Side-chain swaps in a minibinder against a Uma2 family endonuclease

The target is a Uma2 family endonuclease from the Terrabacteria group, possibly a single domain of the protein.

Target sequence: MALLAPRADFYASGLPGAADVLLLVEVADRSARYDREVKLPRYRQAGIREVWLVDLEHDRLLAYRDPASDGYQVVQTVRRGETLTPLSFPDRPVAVSDILP

Starting binder sequence: SKEEYEEEVFNKIVDTLLEDSKEMVKRGEKNPAPVLIVKKDKKTGEETAYFIYFPIEEPKKADFTIEDIVNQ

Backbone model:
Amino acid sequence: MALLAPRADFYASGLPGAADVLLLVEVADRSARYDREVKLPRYRQAGIREVWLVDLEHDRLLAYRDPASDGYQVVQTVRRGETLTPLSFPDRPVAVSDILP
Amino acid sequence: SKEEYEEEVFNKIVDTLLEDSKEMVKRGEKNPAPVLIVKKDKKTGEETAYFIYFPIEEPKKADFTIEDIVNQ
């Protein structure tokens, strides 16, 4: 899932850039290693500001923030009973127990 | 299924983050924040992207995917 910044034309006039992506969410059942090793480097290289990986195998969420040339500089791991707040929505904490099965 | 779970999770995240947009829709105002959802075909691995608007009536197919955004 990708949550895009508002644009009056609903992106009809052109492809969104990485800067238009406010939050990208990946759900990984058994693919968490592939998502971290293949997909996440591509998101970082494009400059996607925040990626959430829902790691079902390990019952956790990972938030990746501050993309740089050598990786995301901020990595936050959260579990049940904790919240995760997107950078673009600082007043909207999301309960991890609402996301995990 | 995983697809049903992913959709449920995405809906919960969207509902939490876009509560102000839901109030705009209740007043009859246009929702300014489209959500892009990517679905993956389990058999082929093909990905298809859809725009969702509030209120959600019918997803609109997008001409691009997450891969297009990251690859420019």
């Amino acid at each position: 899932m990708a949550l895009l910044a508002p644009r009056a034309d609903f992106y009809a006039s052109g492809l969104p850039g990485a800067a238009d992506v406010l939050l990208l969410v990946e759900v990984a059942d058994r693919s968490a290693r592939y998502d971290r090793e293949v997909k996440l480097p591509r998101y970082r290289q494009a400059g996607i500001r925040e990626v959430w990986l829902v790691d079902l195998e390990h019952d956790r969420l990972l938030a990746y923030r501050d993309p740089a040339s050598d990786g995301y500089q901020v990595v936050q791991t959260v579990r049940r009973g904790e919240t995760l707040t997107p950078l673009s929505f600082p007043d909207r904490p999301v309960a991890v127990s609402d996301i995990l099965p | 299924s995983k697809e049903e779970y992913e959709e449920e999770v995405f809906n919960k995240i969207v509902d939490t983050l876009l509560e102000d947009s839901k109030e705009m829709v209740k007043r009859g105002e246009k929702n300014p924040a489209p959500v892009l959802i990517v679905k993956k075909d389990k058999k082929t691995g093909e990905e298809t992207a859809y725009f969702i608007y509030f209120p959600i009536e019918e997803p609109k197919k997008a001409d691009f995917t997450i891969e297009d955004i990251v690859n420019q």

All structures and binding effects described here are computed predictions, not measurements.

Design 1. For the binder variant carrying Ile13Asp and Leu36Ser, predicted binding strength shrinks sharply. In the starting binder, Ile13 in the first helix rests against target Met1, Val25, Trp52 and Ile99, while Leu36 in the first strand touches target Leu4 and shares a backbone hydrogen bond with Ala2. The variant cannot be placed reliably. Burying a charge at position 13 is a likely cost, although Ser36 also gives up nonpolar surface.

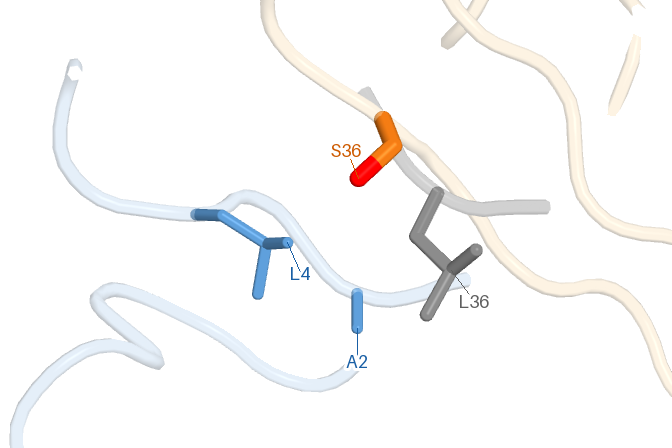
Leu36Ser near target Ala2 and Leu4, with the variant overlaid on the earlier pose, the old side chain gray, the new one orange and target residues blue. Each close-up shows one of several predicted models, with close polar atoms joined by dashes; the text goes by what most predictions agree on, which may be fewer bonds.

Design 2. Model output for Ile13Trp alone: greatly impaired binding to the target. Again no dependable pose emerges. Tryptophan is hydrophobic, so the result suggests that size also matters in the space beside target Met1, Val25, Trp52 and Ile99.

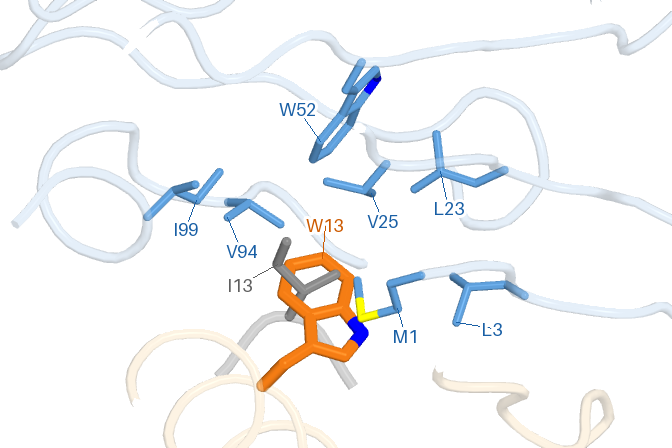
Ile13Trp with target Met1, Val25, Trp52 and Ile99.

Design 3. Together, Glu6Arg, Ile13Gln, Leu17Val and Leu36Ala appear in the model to impair binding severely. The pose is uncertain, so only the original contacts are known: Glu6 meets target Val27, and Leu17 meets target Pro86, Phe89 and Val94. A polar residue at 13 and two shortened leucines plausibly weaken the hydrophobic face, but their effects cannot be separated.

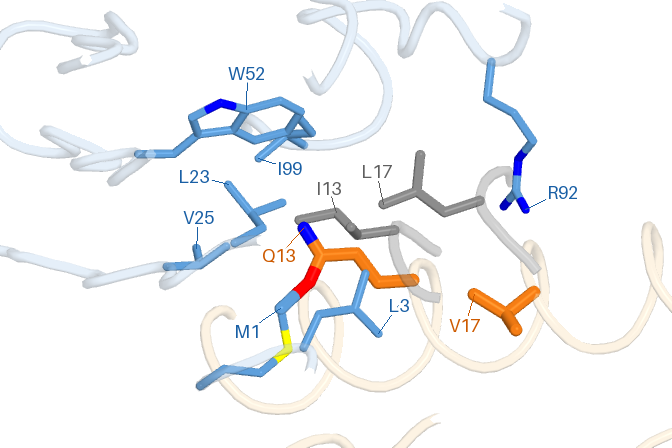
Ile13Gln and Leu17Val with target Met1, Leu3, Leu23 and Val25.

Design 4. For the Ile66Gln and Asp68Trp variant, computed binding strength shrinks. Both positions lie in the second helix, where Ile66 contacts target Ala2 and Leu24 and Asp68 contacts target Leu15. With no reliable pose, either the added polarity at 66 or the bulk at 68 could be responsible. The starting binder remains the parent sequence.

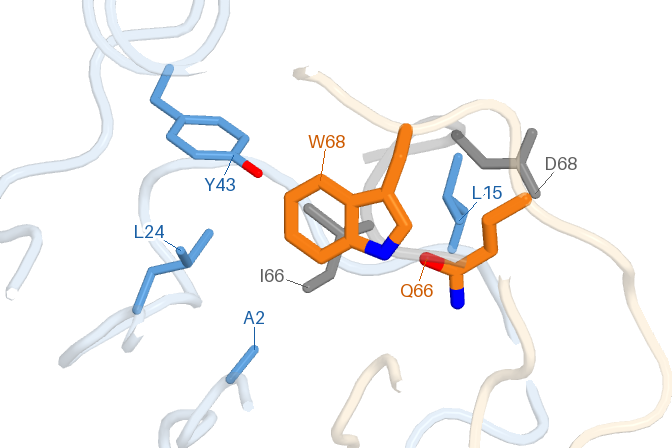
Ile66Gln and Asp68Trp, overlaid on the earlier pose, with target Ala2, Leu15, Leu24 and Tyr43.

Design 5. Model output for Thr16Ile with Ala33Val: improved binding to the target. Ile16, in the first helix, keeps threonine's contact with target Val94 and offers it a wholly nonpolar side chain, which may be a better match. Loop residue Val33 only grazes target Leu4 and Pro6, whereas alanine sat against Pro6. Both swaps enter the parent sequence.

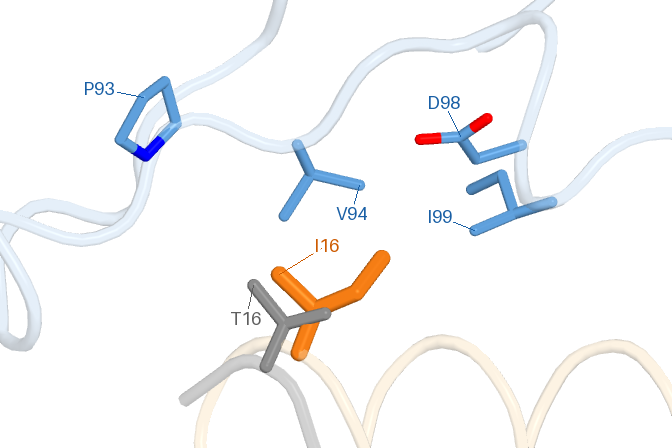
Thr16Ile with target Pro93, Val94, Asp98 and Ile99.

Design 6. Leu36Met with Val70Tyr appears to impair binding in the prediction. Met36 preserves the backbone bond to target Ala2. In the second helix, Tyr70 retains valine's contacts with target Arg42 and Tyr43 but loses Ala46. Binder Phe64 and Ile66 also lose contacts, hinting that the larger ring unsettles this region. Neither swap is kept.

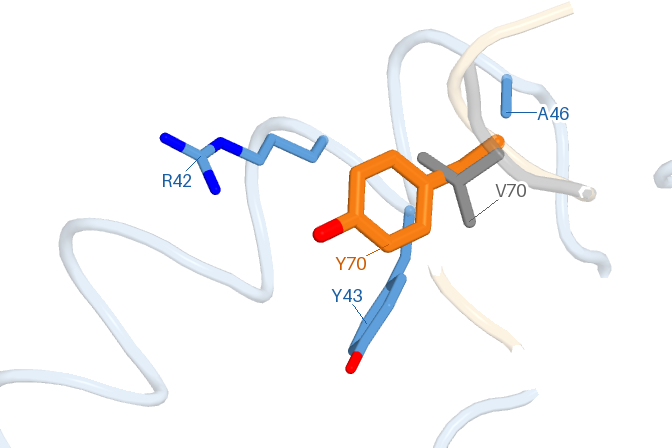
Val70Tyr with target Arg42, Tyr43 and Ala46.

Design 7. For the Asp20Phe and Lys61Pro variant, predicted binding strength grows. Position 20, in the first helix, trades a salt bridge with target Arg92 for packing against Pro86, Phe89 and Val94, a nonpolar patch suited to an aromatic ring. Binder Tyr5 also gains hydrogen bonds to target Arg80 and the Pro101 backbone. Loop position 61 has no lasting target contact, though proline could act through the fold. Both swaps join the parent sequence.

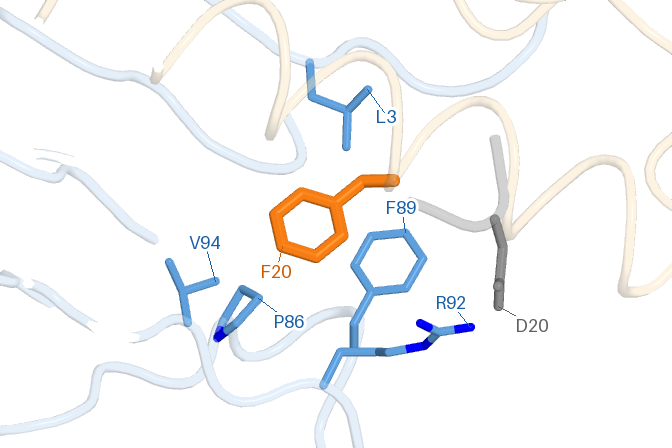
Asp20Phe, with the old binder overlaid on the new pose, beside target Pro86, Phe89, Arg92 and Val94.

Design 8. Model output for Tyr5Met, Glu8Asp, Lys12Tyr and Leu17Ser, all in the first helix: strongly impaired binding to the target. Met5 still touches target Pro101 but lacks both of tyrosine's hydrogen bonds. Asp8 and Tyr12 lose their contacts with Pro101, Tyr12 meeting target Asp98 and Ile99. Ser17 touches target Met1, where leucine brushed several nonpolar residues. A weakened hold around Pro101 is one plausible cause.

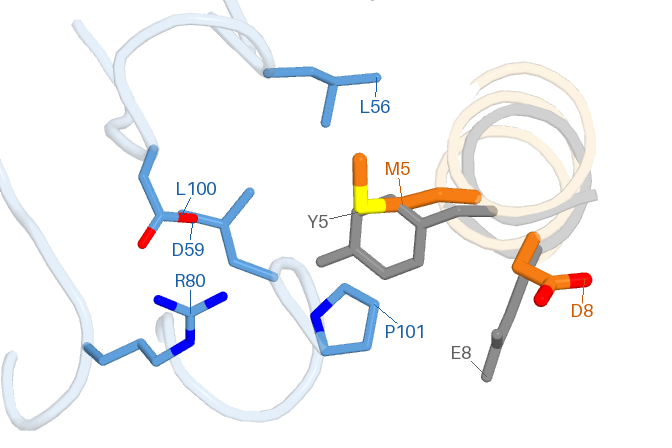
Tyr5Met and Glu8Asp with target Arg80, Leu100 and Pro101.

Design 9. Ile52Leu appears to improve modelled binding to the target. Neither side chain at this position in the second strand makes a persistent target contact, so the interface offers no explanation. Leu52 is carried into the parent sequence.

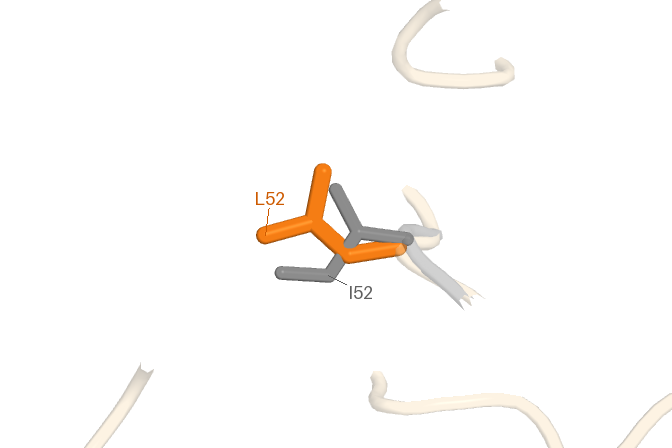
Ile52Leu, with no target residue near enough to be drawn.

Design 10. For the Phe20Tyr variant, predicted binding strength persists at about the same level. Tyrosine keeps the contacts with target Pro86, Phe89 and Val94, and adds packing on Arg92 and a hydrogen bond to its backbone. That bond may merely repay the cost of removing water from the hydroxyl. The parent sequence retains Phe20.

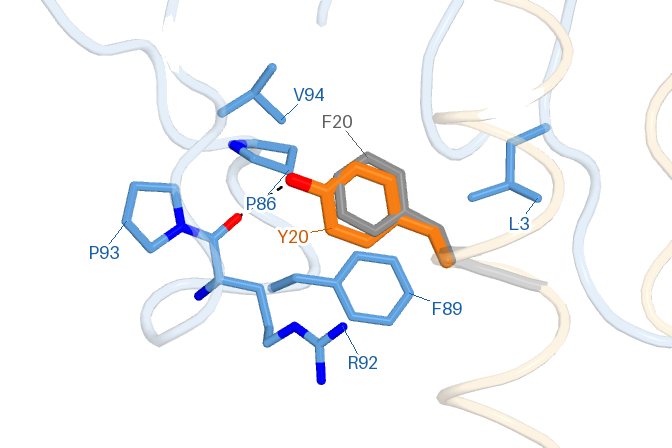
Phe20Tyr with target Pro86, Phe89, Arg92 and Val94.

Design 11. Model output for Glu6Lys with Pro34Glu: impaired binding to the target. Lys6 turns a like-charge encounter with target Asp29 into a salt bridge. In the loop, Glu34 keeps the backbone bond to target Leu4 but no longer packs against it, and binder Pro32 loses contact with target Arg7 and Ala8. Loosening this loop may outweigh the better charge pairing.

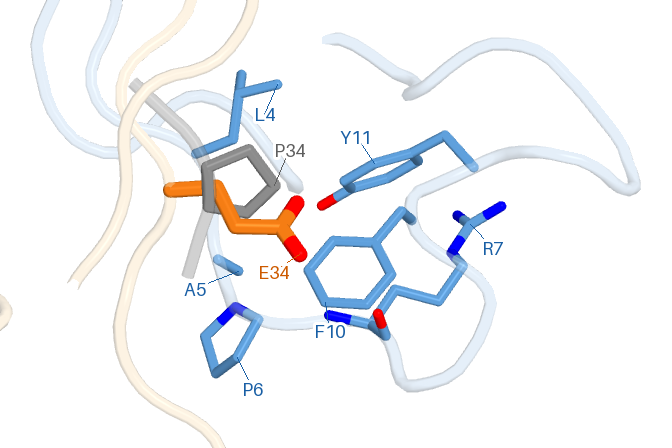
Pro34Glu with target Leu4, Pro6, Arg7 and Phe10.

Design 12. Glu6Gly, Phe20Tyr, Arg27Ile and Gln72Glu together appear to impair computed binding. Gly6 scarcely reaches target Leu56, and Ile27, in the first helix, forfeits the salt bridge to target Asp91. At the binder's C-terminus, Glu72 loses a hydrogen bond to the target's Pro16 backbone and most contact with Leu15. Since Phe20Tyr alone is about neutral, the other swaps are the likelier causes.

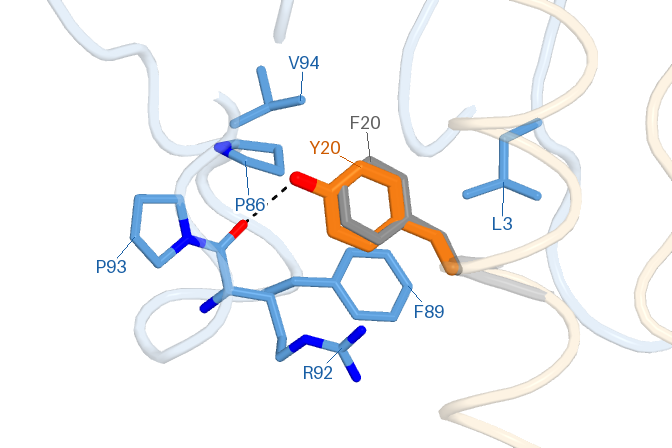
Phe20Tyr with target Leu3, Pro86, Phe89, Arg92 and Val94.

Design 13. For the variant with Lys2Glu, Ile13Ala, Lys39Arg and Pro55Lys, predicted binding strength grows. Early in the first helix, Glu2 replaces a like-charge approach to target Arg30 with a salt bridge. Ala13 retains only target Met1, losing Val25, Val54 and Ile99, but binder Val9, Phe10 and Lys12 gain contacts, perhaps because the helix settles differently. Arg39 in the first strand and Lys55 in a loop, like their predecessors, form no stable target contacts. No swap is isolated, and all four enter the parent sequence.

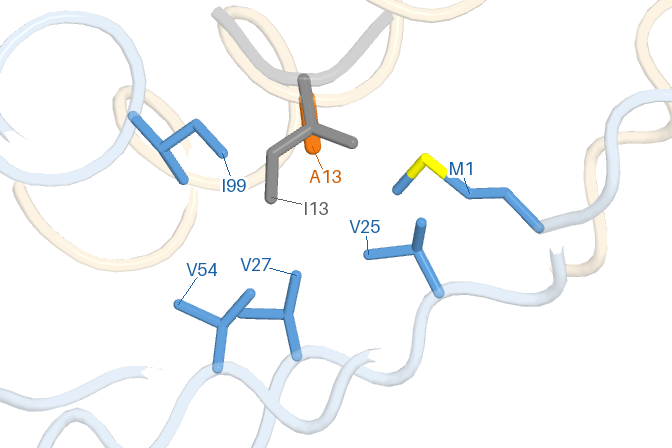
Ile13Ala with target Met1, Val25, Val54 and Ile99.

Design 14. Model output for Tyr5Glu: greatly impaired binding to the target. Glu5 still touches target Pro101, but the hydrogen bonds to its backbone and to Arg80 vanish, and binder Glu8, Val9 and Lys12 each lose a contact. With Met5 also lacking these bonds, tyrosine's ring and hydroxyl seem to anchor this end of the helix.

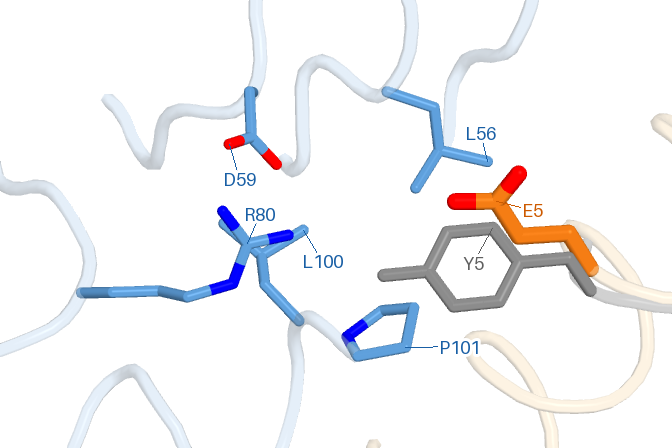
Tyr5Glu with target Asp59, Arg80, Leu100 and Pro101.

Design 15. Glu2Tyr with Arg27Tyr appears in the model to impair binding substantially. Tyr2 lies against target Asp29 and bonds to its backbone, while Tyr27 only skims target Arg92. The salt bridges to target Arg30 and Asp91 both disappear, suggesting that neutral rings substitute poorly for at least one of these charges.

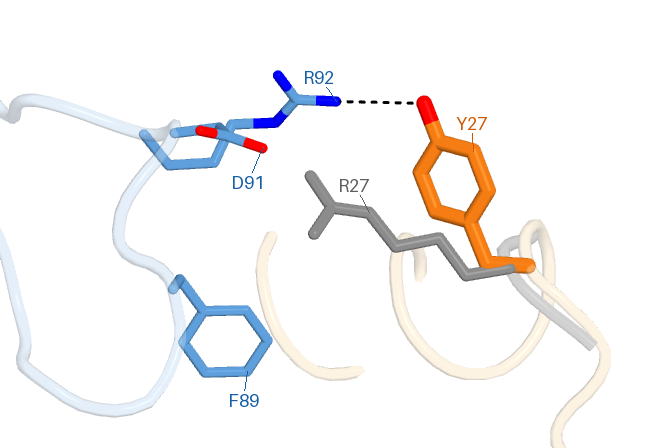
Arg27Tyr with target Phe89, Asp91 and Arg92.

Design 16. For the Tyr53Leu and Gln72Trp variant, computed binding strength shrinks markedly. Loop residue Leu53 still meets target Phe10, though without an aromatic ring. Trp72 hardly contacts target Leu15 and, like Glu72, lacks the hydrogen bond to the Pro16 backbone. Either loss could contribute.

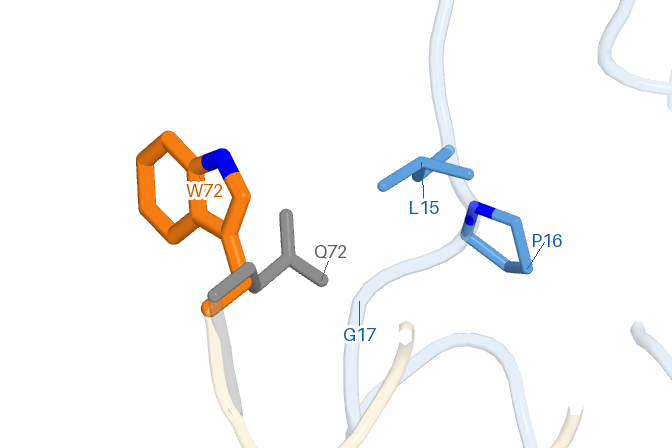
Gln72Trp with target Leu15, Pro16 and Gly17.

Design 17. Model output for Pro32Leu with Ile69Leu: heavily impaired binding to the target. Pro32 shares a backbone hydrogen bond with target Arg7 and rests against Ala8 and Phe10, whereas Leu32 only brushes Pro6 and Arg7. In the second helix, Leu69 keeps target Pro16 but loses Val21. Proline may hold the loop in a fitting shape, although the swaps are not separated.

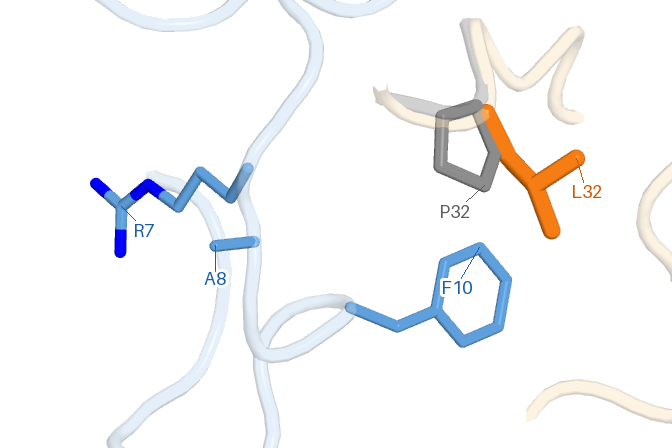
Pro32Leu with target Arg7, Ala8 and Phe10.

Design 18. Phe10Pro appears to impair predicted binding. Binder position 10 keeps its contact with target Val27 but loses Met1, and the hydrogen bonds from binder Tyr5 disappear. Proline lacks the amide hydrogen that a helix needs, so it probably distorts the first helix as well as removing a large nonpolar surface.

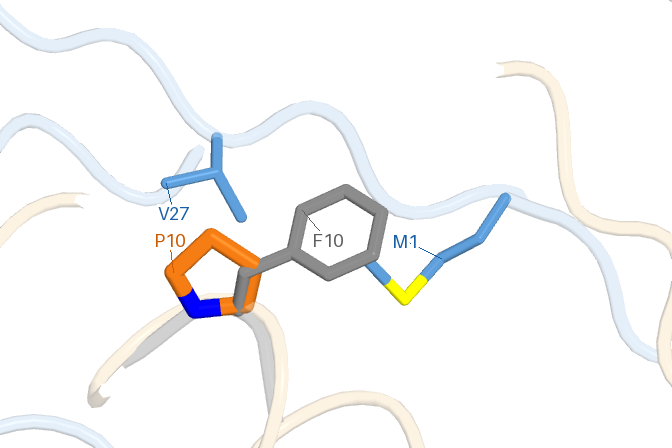
Phe10Pro with target Met1 and Val27.

Design 19. For the Phe20Ile and Val33Ile variant, predicted binding strength shrinks steeply. Ile20 keeps target Phe89 and Arg92 and gains Leu3, but loses Pro86 and Val94. Ile33 adds target Leu3 and Phe89 to its Pro6 contact, while binder Ile16 and Leu17 lose contacts. The patch may prefer a flat ring, or the enlarged residue 33 may crowd it.

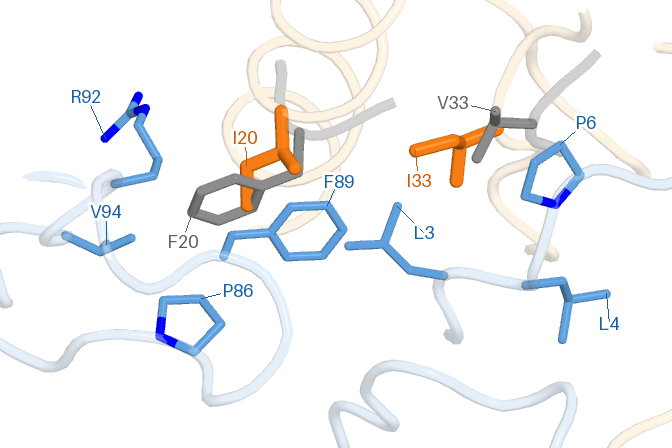
Phe20Ile and Val33Ile with target Leu3, Pro6, Pro86, Phe89 and Val94.

Design 13 is the best overall, with a confidently modelled interface and predicted binding far better than the starting binder's. It carries Lys2Glu, Ile13Ala, Thr16Ile, Asp20Phe, Ala33Val, Lys39Arg, Ile52Leu, Pro55Lys and Lys61Pro.

Final binder sequence: SEEEYEEEVFNKAVDILLEFSKEMVKRGEKNPVPVLIVRKDKKTGEETAYFLYFKIEEPKPADFTIEDIVNQ

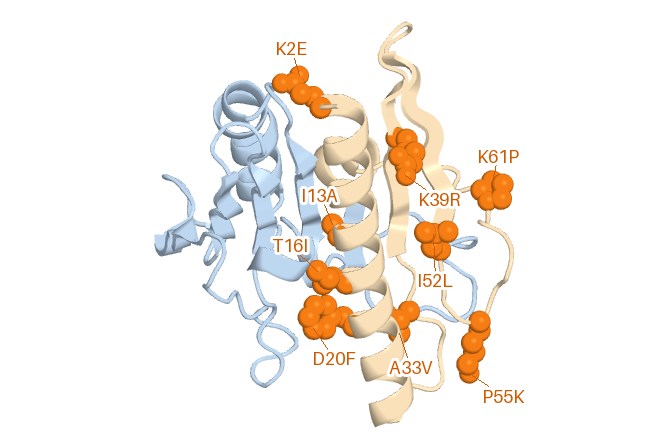
The final complex, with the target pale blue, the binder pale orange and side chains that differ from the start as orange spheres.

The predictions favor a first helix with a nonpolar face and polar anchors at its ends. Binder Tyr5 hydrogen-bonds to target Arg80 and Pro101, and Val9, Phe10, Ile16 and Leu17 cover hydrophobic surface. Position 13 suits a small or moderate aliphatic residue, and position 20 suits phenylalanine or tyrosine against target Pro86, Phe89 and Val94. Binder Glu2 and Arg27 complement target Arg30 and Asp91.

Beyond that helix, the models favor keeping Pro32, Pro34 and Leu36, whose backbones pair with the target's N-terminal segment, along with aromatic Tyr53, aliphatic Ile66, Ile69 and Val70, and hydrogen-bonding Gln72. Most of these preferences come from combined swaps and remain tentative. The clearest things to avoid are glutamate in place of Tyr5, proline at 10 and tryptophan at 13, while polar residues at 13 are also suspect.